Q: The target is a bacterial flavin reductase like domain-containing protein, with this sequence: MRKNFGPKSWLYPMPVLIIATYNEDKTADAMNAAWGAISQSNHISICVSAGHKTTQNILARKAFTVSMADAAHVVACDYVGVVSGNNEPNKMEKAGFHTTPSEFVDAPVIDELPMTLDCRLVSYDEETGRLVGEIVNVSAKEEVLSENGKIDPQKWQPITFDPVNSTYLVLGEKVGNAFKDGMTLK

The starting nanobody, numbered sequentially along its chain, is: QVQLVETGGGLVQAGGSLRLSCAASGNIKSLYFMGWFRQAPGKQRELVAAIDDSENAFYADSVKGRFTISRDNTKGSVYLQMNSLKPEDTAVYYCAAARFFLFGGDFDYWGRGTQVTVSS

Backbone model:
């Protein structure tokens, strides 16, 4: 038996993206977003409100970083999503986030989050809320790299948003090999 | 665009109840979050309750157990049942709505507010 829920904005998995920018005075700000995806080669698309402090900062500086939230920092990552930089100027300090300027764009990198995309603004459509950035660099801390030098999500447990229950979940174990397991049916 | 109109505010004695209603008009199918904020004199506007299009409700600690938010997605209405009211609940209450999943006070649309006064 299949249950119908009507129209819902439900998708699994959903990312938990921490978007960091500089304010006008060059202090750092961050927000949490879940409505985002790779939308072209080296491009990320995110839905954000025009009135959000982070959106205003991106439009002004044409730059931002995106870091993936993880289990070790779930409280801090949730916190930056539930307070506005317009209302809490000490937001980053309260989250326990420290930043280093990006080498590639005019935006801060959050030191505590181990994988970061450095992005240049491509476009923003206020009617749809769709923000598009070009990913000009990806970096990761050595502690989340495998012995082969590749990013290994099993070492740092990035999280996914559960829109049905409003919770965060860790990614599970590897269950197969893309582009290989399906070949067993040829 | 979306317009929001609040009704149901007024004067009530401590321990009493009020029900706030908010009617949305315009492109109401685009609304993901609806909610209620309040602002007391000399204080910052604060979230009271919010409800997403899946009926997951979120409450400020100060009102949990006393207030109930509900939503009619077909009509584009949101309601706030306020029980066991206290003088500290005195504030202007604002209906708000957001198109996207963003937490906090960054809602896209705001009503003009309705006064709630709780006398001791």
């Amino acid at each position: 038996m299949r249950k119908n829920f009507g129209p819902k904005s439900w998708l699994y998995p959903m990312p938990v993206l921490i978007i960091a920018t500089y304010n006008e005075d060059k202090t750092a700000d961050a927000m949490n977003a879940a409505w985002g995806a790779i939308s072209q080669s080296n491009h990320i698309s995110i839905c954000v409100s025009a009135g959000h402090k982070t959106t205003q900062n991106i439009l002004a500086r044409k730059a931002f970083t995106v870091s993936m939230a993880d289990a070790a920092h779930v409280v801090a990552c949730d916190y930056v999503g539930v307070v506005s930089g317009n209302n809490e100027p000490n937001k980053m300090e309260k989250a326990g986030f420290h930043t280093t300027p990006s080498e590639f764009v005019d935006a801060p990198v959050i030191d505590e989050l181990p994988m970061t995309l450095d992005c240049r603004l491509v476009s923003y459509d206020e009617e749809t809320g769709r923000l598009v950035g070009e990913i000009v660099n990806v970096s990761a801390k050595e502690e989340v790299l495998s012995e082969n030098g590749k990013i290994d999500p099993q070492k740092w447990q990035p999280i996914t948003f559960d829109p049905v229950n409003s919770t965060y979940l860790v990614l599970g174990e590897k269950v197969g090999n893309a582009f290989k397991d399906g070949m067993t049916l040829k | 665009q979306v317009q929001l109109v609040e009704t149901g505010g007024g004067l009530v004695q401590a321990g009493g109840s009020l029900r706030l209603s908010c009617a949305a008009s315009g492109n109401i199918k685009s609304l993901y979050f609806m909610g209620w904020f309040r602002q007391a004199p000399g204080k910052q506007r604060e979230l009271v309750a919010a409800i997403d299009d899946s009926e997951n409700a979120f409450y400020a600690d100060s009102v949990k157990g006393r207030f109930t938010i509900s939503r009619d997605n077909t009509k584009g209405s949101v309601y706030l049942q306020m029980n066991s009211l206290k003088p500290e609940d005195t504030a202007v209450y604002y209906c708000a709505a957001a198109r996207f999943f963003l937490f906090g006070g960054d809602f896209d649309y705001w009503g003009r507010g309705t006064q709630v006064t709780v006398s001791s």

A: Every structure and every effect on binding here is a computed prediction, not a measurement.

Q: The first step makes two substitutions in the binder, S54→N in CDR2 and F103→L in CDR3. S54 hydrogen-bonds to and rests against target W10, while F103 lies on target G81 and V82. What happens?

A: The pair is predicted to be harmless, and the starting design remains the template for the next step. N54 stays against W10 and bonds to the backbone of target V164. L103 shifts to target A33, and its backbone bonds to target H52. Binder D53 loses a hydrogen bond to target S9, so gains and losses may cancel.

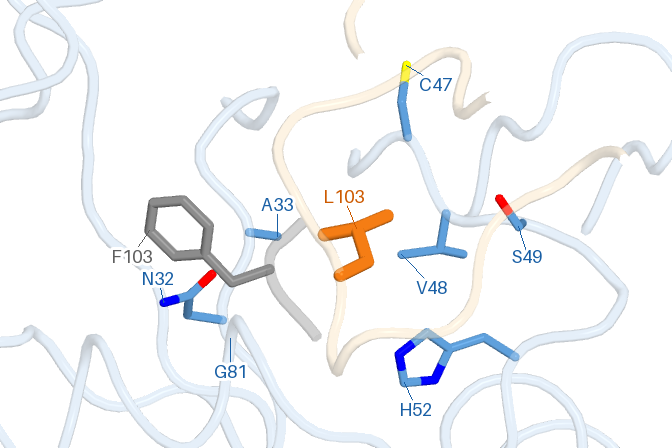
F103→L is shown by target A33, H52 and G81, with the old binder laid onto the new pose, the old side chain gray, the new one orange and target residues blue. Here and below, any dashes link polar atoms that lie close in one sampled model; only those that persist from model to model count as bonds in the text.

Q: What about D52→S in CDR2, where the aspartate only grazes target P163 and S166?

A: Predicted binding hardly changes, and the template stays. S52 has no lasting contact with the target, but the aspartate probably offered little to lose.

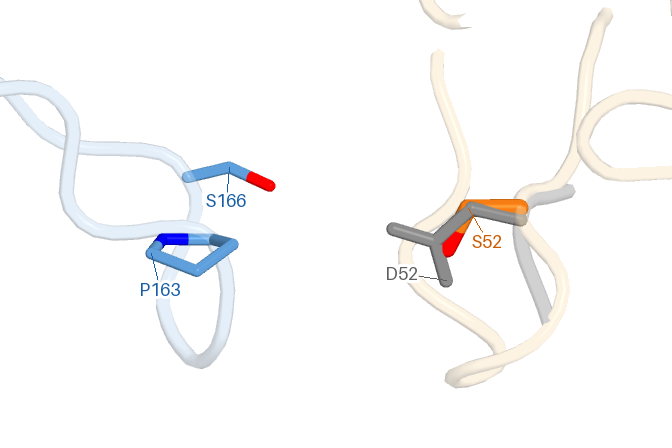
D52→S is shown with target P163 and S166.

Q: Binder F100, in CDR3, sits against target W35, C47, V48, S49, T128 and G129. How does F100→G fare?

A: It is expected to be a weaker binder and is dropped. The modelled placement becomes too uncertain to describe contacts. Glycine leaves nothing to cover this partly hydrophobic patch, which suggests that the ring helps anchor the loop.

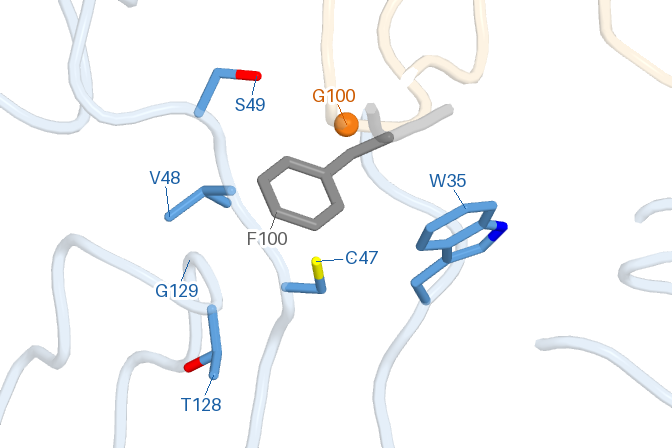
F100→G is shown with target W35, C47, V48, S49, T128 and G129.

Q: In CDR2, F58 leans on target S166. What does F58→Y do?

A: This substitution is predicted to be harmless and is not kept. Y58 holds the contact and adds a hydrogen bond to S166. Such a bond may do little more than replace one with water.

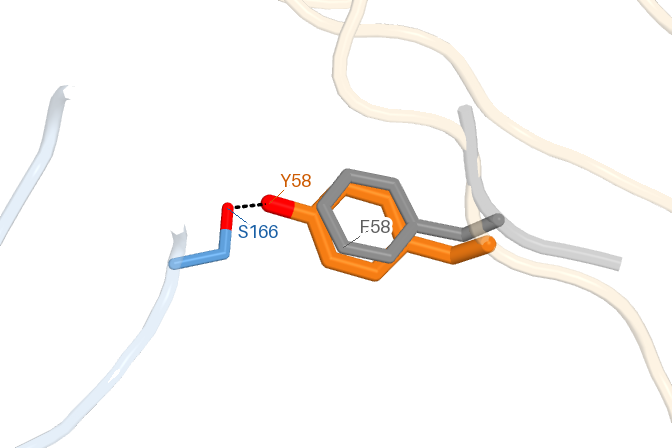
F58→Y is shown with target S166.

Q: And F101→W? This CDR3 phenylalanine nestles against target A34, W35 and F161.

A: That design is expected to be a stronger binder and becomes the template. W101 lies against target A33, A34 and F161 and hydrogen-bonds to the backbone of target N32. Tryptophan has a ring NH that phenylalanine lacks, and the new bond or the shifted packing could account for the gain.

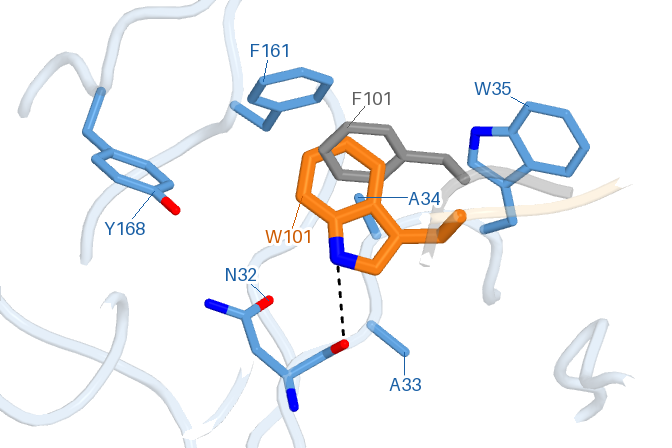
F101→W is shown with target N32, A33, A34, W35 and F161.

Q: Next come S54→G and F100→I together. S54 still bonds to and touches target W10, and F100 covers target W35, V48, S49, T128 and G129.

A: The combination is predicted to be harmful, so the template stands. G54 only brushes target K8 and W10. I100 reaches target W35, C47 and V48 but not T128 or G129, and binder W101 loses its packing on target A33 and A34. A branched side chain may fill this site less well than a flat ring, though the two substitutions cannot be separated here.

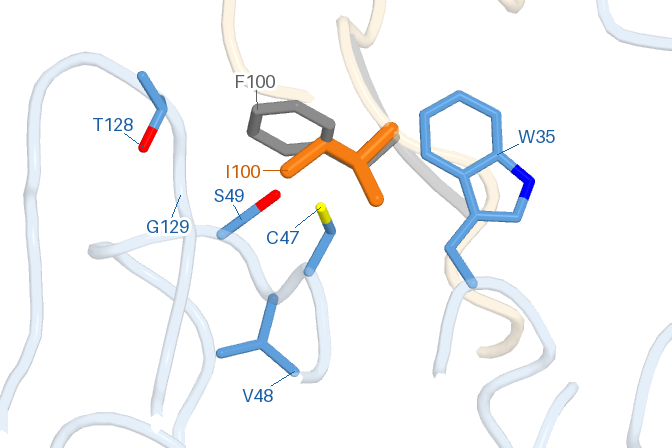
F100→I is shown with target W35, C47, V48, S49, T128 and G129.

Q: What of F103→L by itself? In this template, F103 rests on target G81.

A: It is predicted to be harmless and is not carried forward. L103 settles on neighbouring target V82, and binder Q44 gains contact with target N87. One modest hydrophobic contact seems to replace another.

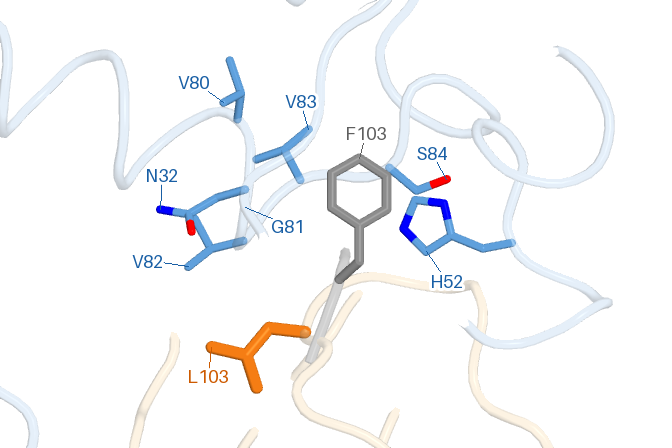
F103→L is shown with target G81, V82 and their neighbours.

Q: Now S54→G is paired with W101→G. S54 has its bond and packing with target W10, while W101 bonds to the target N32 backbone and lies on A33, A34 and F161.

A: The result is expected to be a stronger binder, and both glycines enter the template. Each makes only glancing contact, G54 with target W10 and V164, and G101 with target A34 and W35. However, binder L102 now packs against target V16 and N32, and binder Y32 bonds to the backbone of target P163. Removing bulk may let the loops settle differently, giving L102 access to the area that W101 occupied. Neither glycine can be credited alone, but a large ring at 101 appears dispensable.

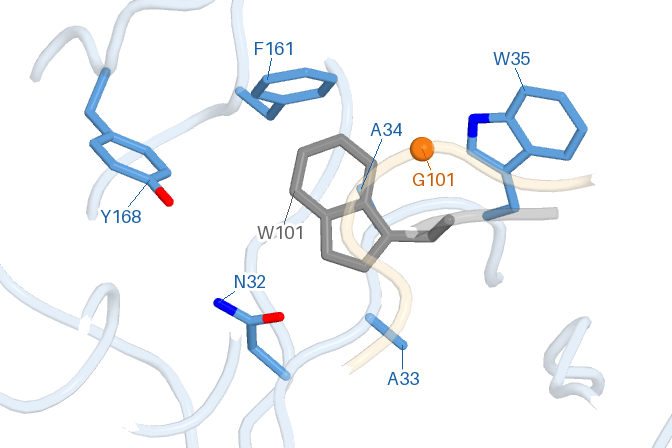
W101→G is shown with target N32, A33, A34, W35 and F161.

Q: Binder N56, in CDR2, bonds to the backbone of target V164 and touches N165. How does N56→K turn out?

A: A weaker binder is expected, and the template keeps its asparagine. K56 rests on target S166 without the V164 bond. Binder Y32 and D52 also lose their bonds to target P163 and S166. The short amide probably meets the target backbone at a distance that a long, flexible lysine matches poorly.

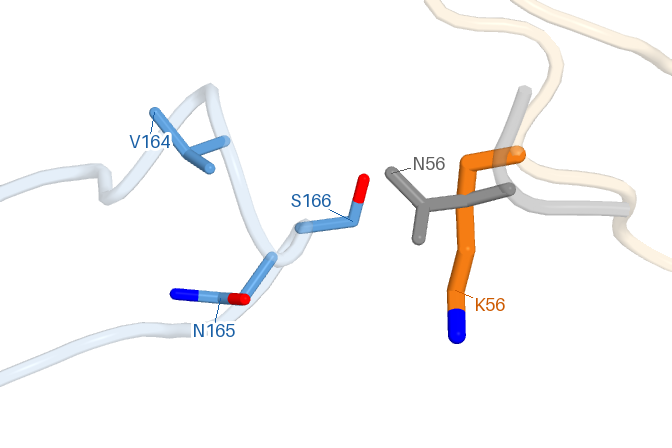
N56→K is shown with target V164, N165 and S166.

Q: What about F58→R, replacing the binder ring that lies on target S166?

A: The prediction is essentially unchanged, as is the template. R58 finds no stable partner on the target. Since neither adding a bond with tyrosine nor losing the contact with arginine matters much, this position seems peripheral.

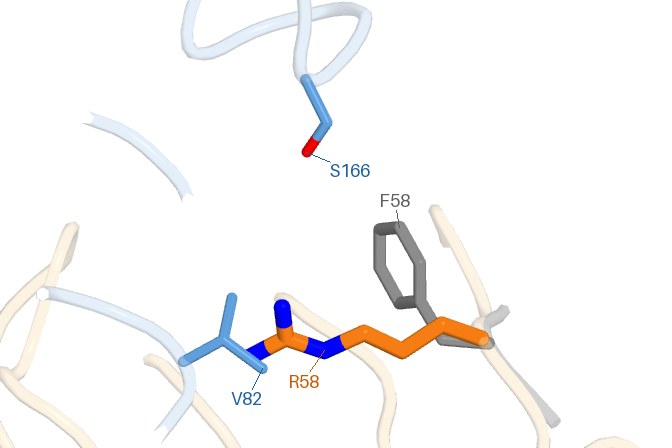
F58→R is shown with target V82 and S166.

Q: The next step combines F100→H and D108→T in CDR3. F100 sits on target W35, C47, V48 and G129, and D108 hydrogen-bonds to target S49.

A: This design is expected to be a much weaker binder and is discarded. Its position on the target is too uncertain to assign contacts. Histidine is smaller and more polar than phenylalanine, and threonine is shorter than aspartate and uncharged. Two neighbouring holds may therefore be disturbed at once, with the share of each unknown.

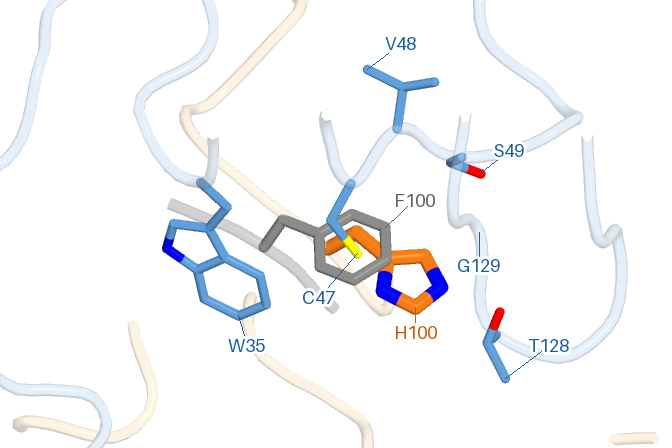
F100→H is shown with target W35, C47, V48, S49, T128 and G129.

Q: What does N56→L do to a binder whose asparagine bonds to the target V164 backbone and touches N165?

A: It is predicted to be harmful and is left behind. L56 lies against target N165 and S166, but its side chain cannot hydrogen-bond. As with lysine, the V164 bond disappears, along with the bonds from binder Y32 and D52. Leucine is close to asparagine in size, so the amide's chemistry is likely what counts.

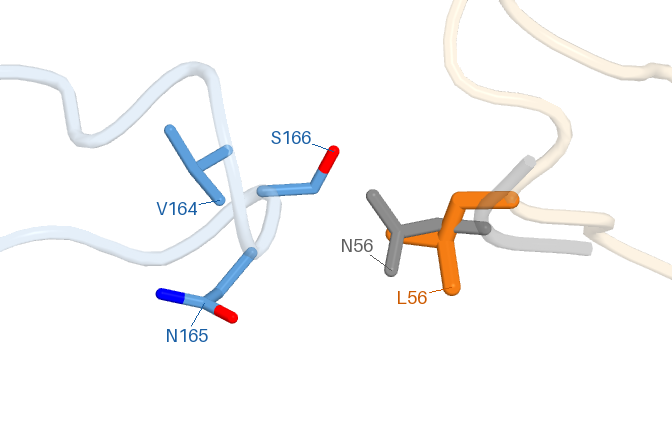
N56→L is shown with target V164, N165 and S166.

Q: Binder F103 now only skims target M31, N32 and H52. How does F103→W do?

A: The substitution is predicted to be harmless, and the template is retained. W103 bonds to target H52 through its backbone, which needs no particular side chain, while binder L102 loses contact with target V16 and Y168. The larger ring seems to find no pocket to fill.

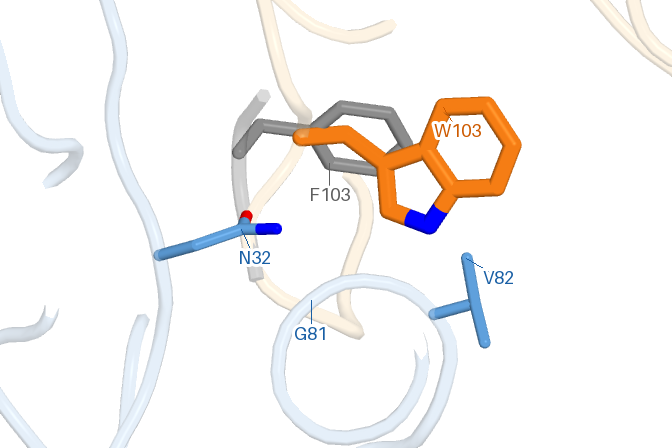
F103→W is shown with target N32, G81 and V82.

Q: In CDR1, K29 has no consistent contact with the target. What comes of K29→Y?

A: It is predicted to be helpful and joins the template. Y29 lies against target P7, and binder Y32 gains packing on target P163, although F100 loses touch with target G129. Aromatic rings pair well with proline, so tyrosine probably extends the interface where lysine added little.

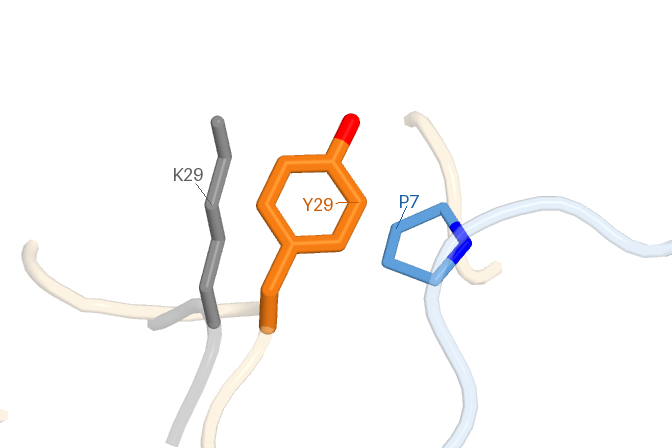
K29→Y is shown with target P7.

Q: And D52→T? In this template, binder D52 hydrogen-bonds to target S166.

A: The design is expected to be a stronger binder and becomes the template. T52 makes only slight contact with S166, but binder N56 now both bonds to and packs against that serine. Binder D53 loses its backbone bond to target K8. The benefit may be indirect, through a better seat for N56. Serine at 52 made no difference in an earlier template, so either threonine's branched shape or the changed surroundings could matter.

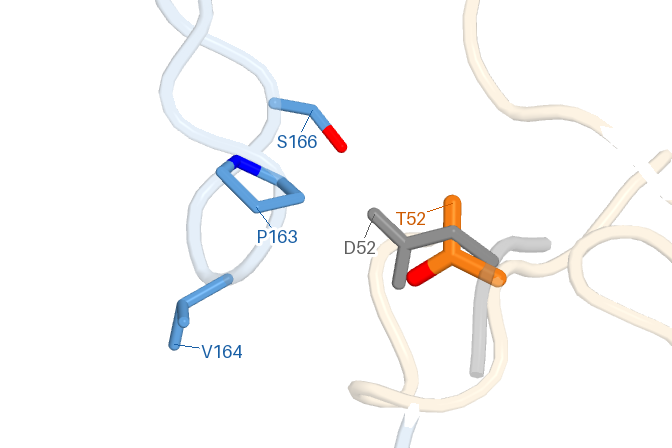
D52→T is shown with target P163, V164 and S166.

Q: What about R99→E with F103→I, both in CDR3? R99 bonds to the backbone of target E127, and F103 lightly touches target M31, N32 and H52.

A: Together they are predicted to be harmful, so neither is kept. E99 merely grazes target W35, I103 grazes target N32 and G81, and binder G104 loses its backbone bond to target H52. The charge reversal is the likelier cause, since it removes a hydrogen-bond donor near the acidic target E126 and E127, and position 103 has tolerated other substitutions. Neither change is tested alone, however.

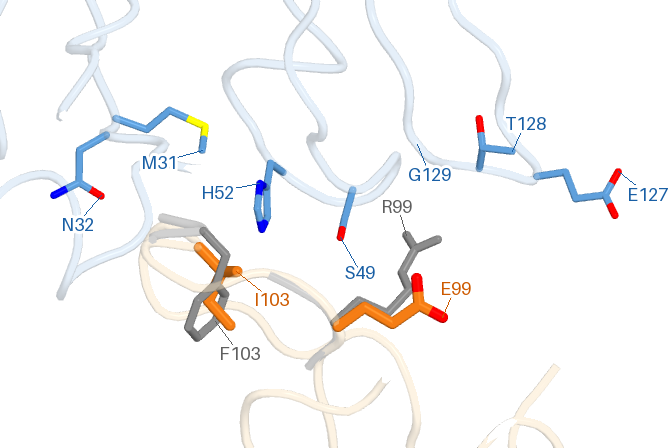
F103→I and R99→E are shown with target M31, N32, H52, E127 and their neighbours.

Q: Which design comes out best overall?

A: It is the template carrying K29→Y, D52→T, S54→G and F101→G, the last by way of tryptophan. It is expected to be a much stronger binder than the start, and its interface is modelled with confidence. Its sequence is: QVQLVETGGGLVQAGGSLRLSCAASGNIYSLYFMGWFRQAPGKQRELVAAITDGENAFYADSVKGRFTISRDNTKGSVYLQMNSLKPEDTAVYYCAAARFGLFGGDFDYWGRGTQVTVSS

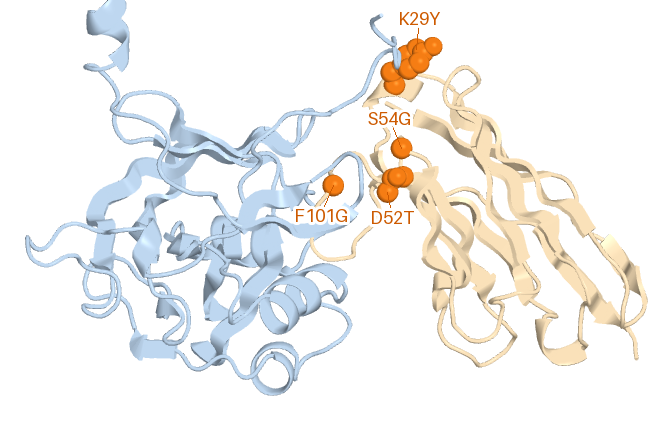
The whole final complex is shown with the target pale blue, the binder pale orange and side chains that differ from the start as orange spheres.

Q: What does this target want from a binder?

A: The predictions favor a hydrophobic core in CDR3, with binder F100 on target W35, C47 and V48, and binder L102 against target V16, N32, A33, A34 and F161. In CDR2 they favor the amide of N56, bonded to target V164 and S166, with threonine at 52 nearby. In CDR1, tyrosines at 29 and 32 cover target P7 and P163.

Polar contacts surround that core: binder D53 with target W10, R99 with the target E127 backbone, D106 with target S84 and D108 with target S49. Their individual worth, like that of L102, is untested. Glycines at 54 and 101 are favored as a pair, while positions 58 and 103 accept varied side chains with little effect.

The predictions argue against lysine or leucine at 56 and against removing the ring at 100. Isoleucine or histidine at 100, threonine at 108 and glutamate at 99 also call for caution, though each appears only alongside another substitution.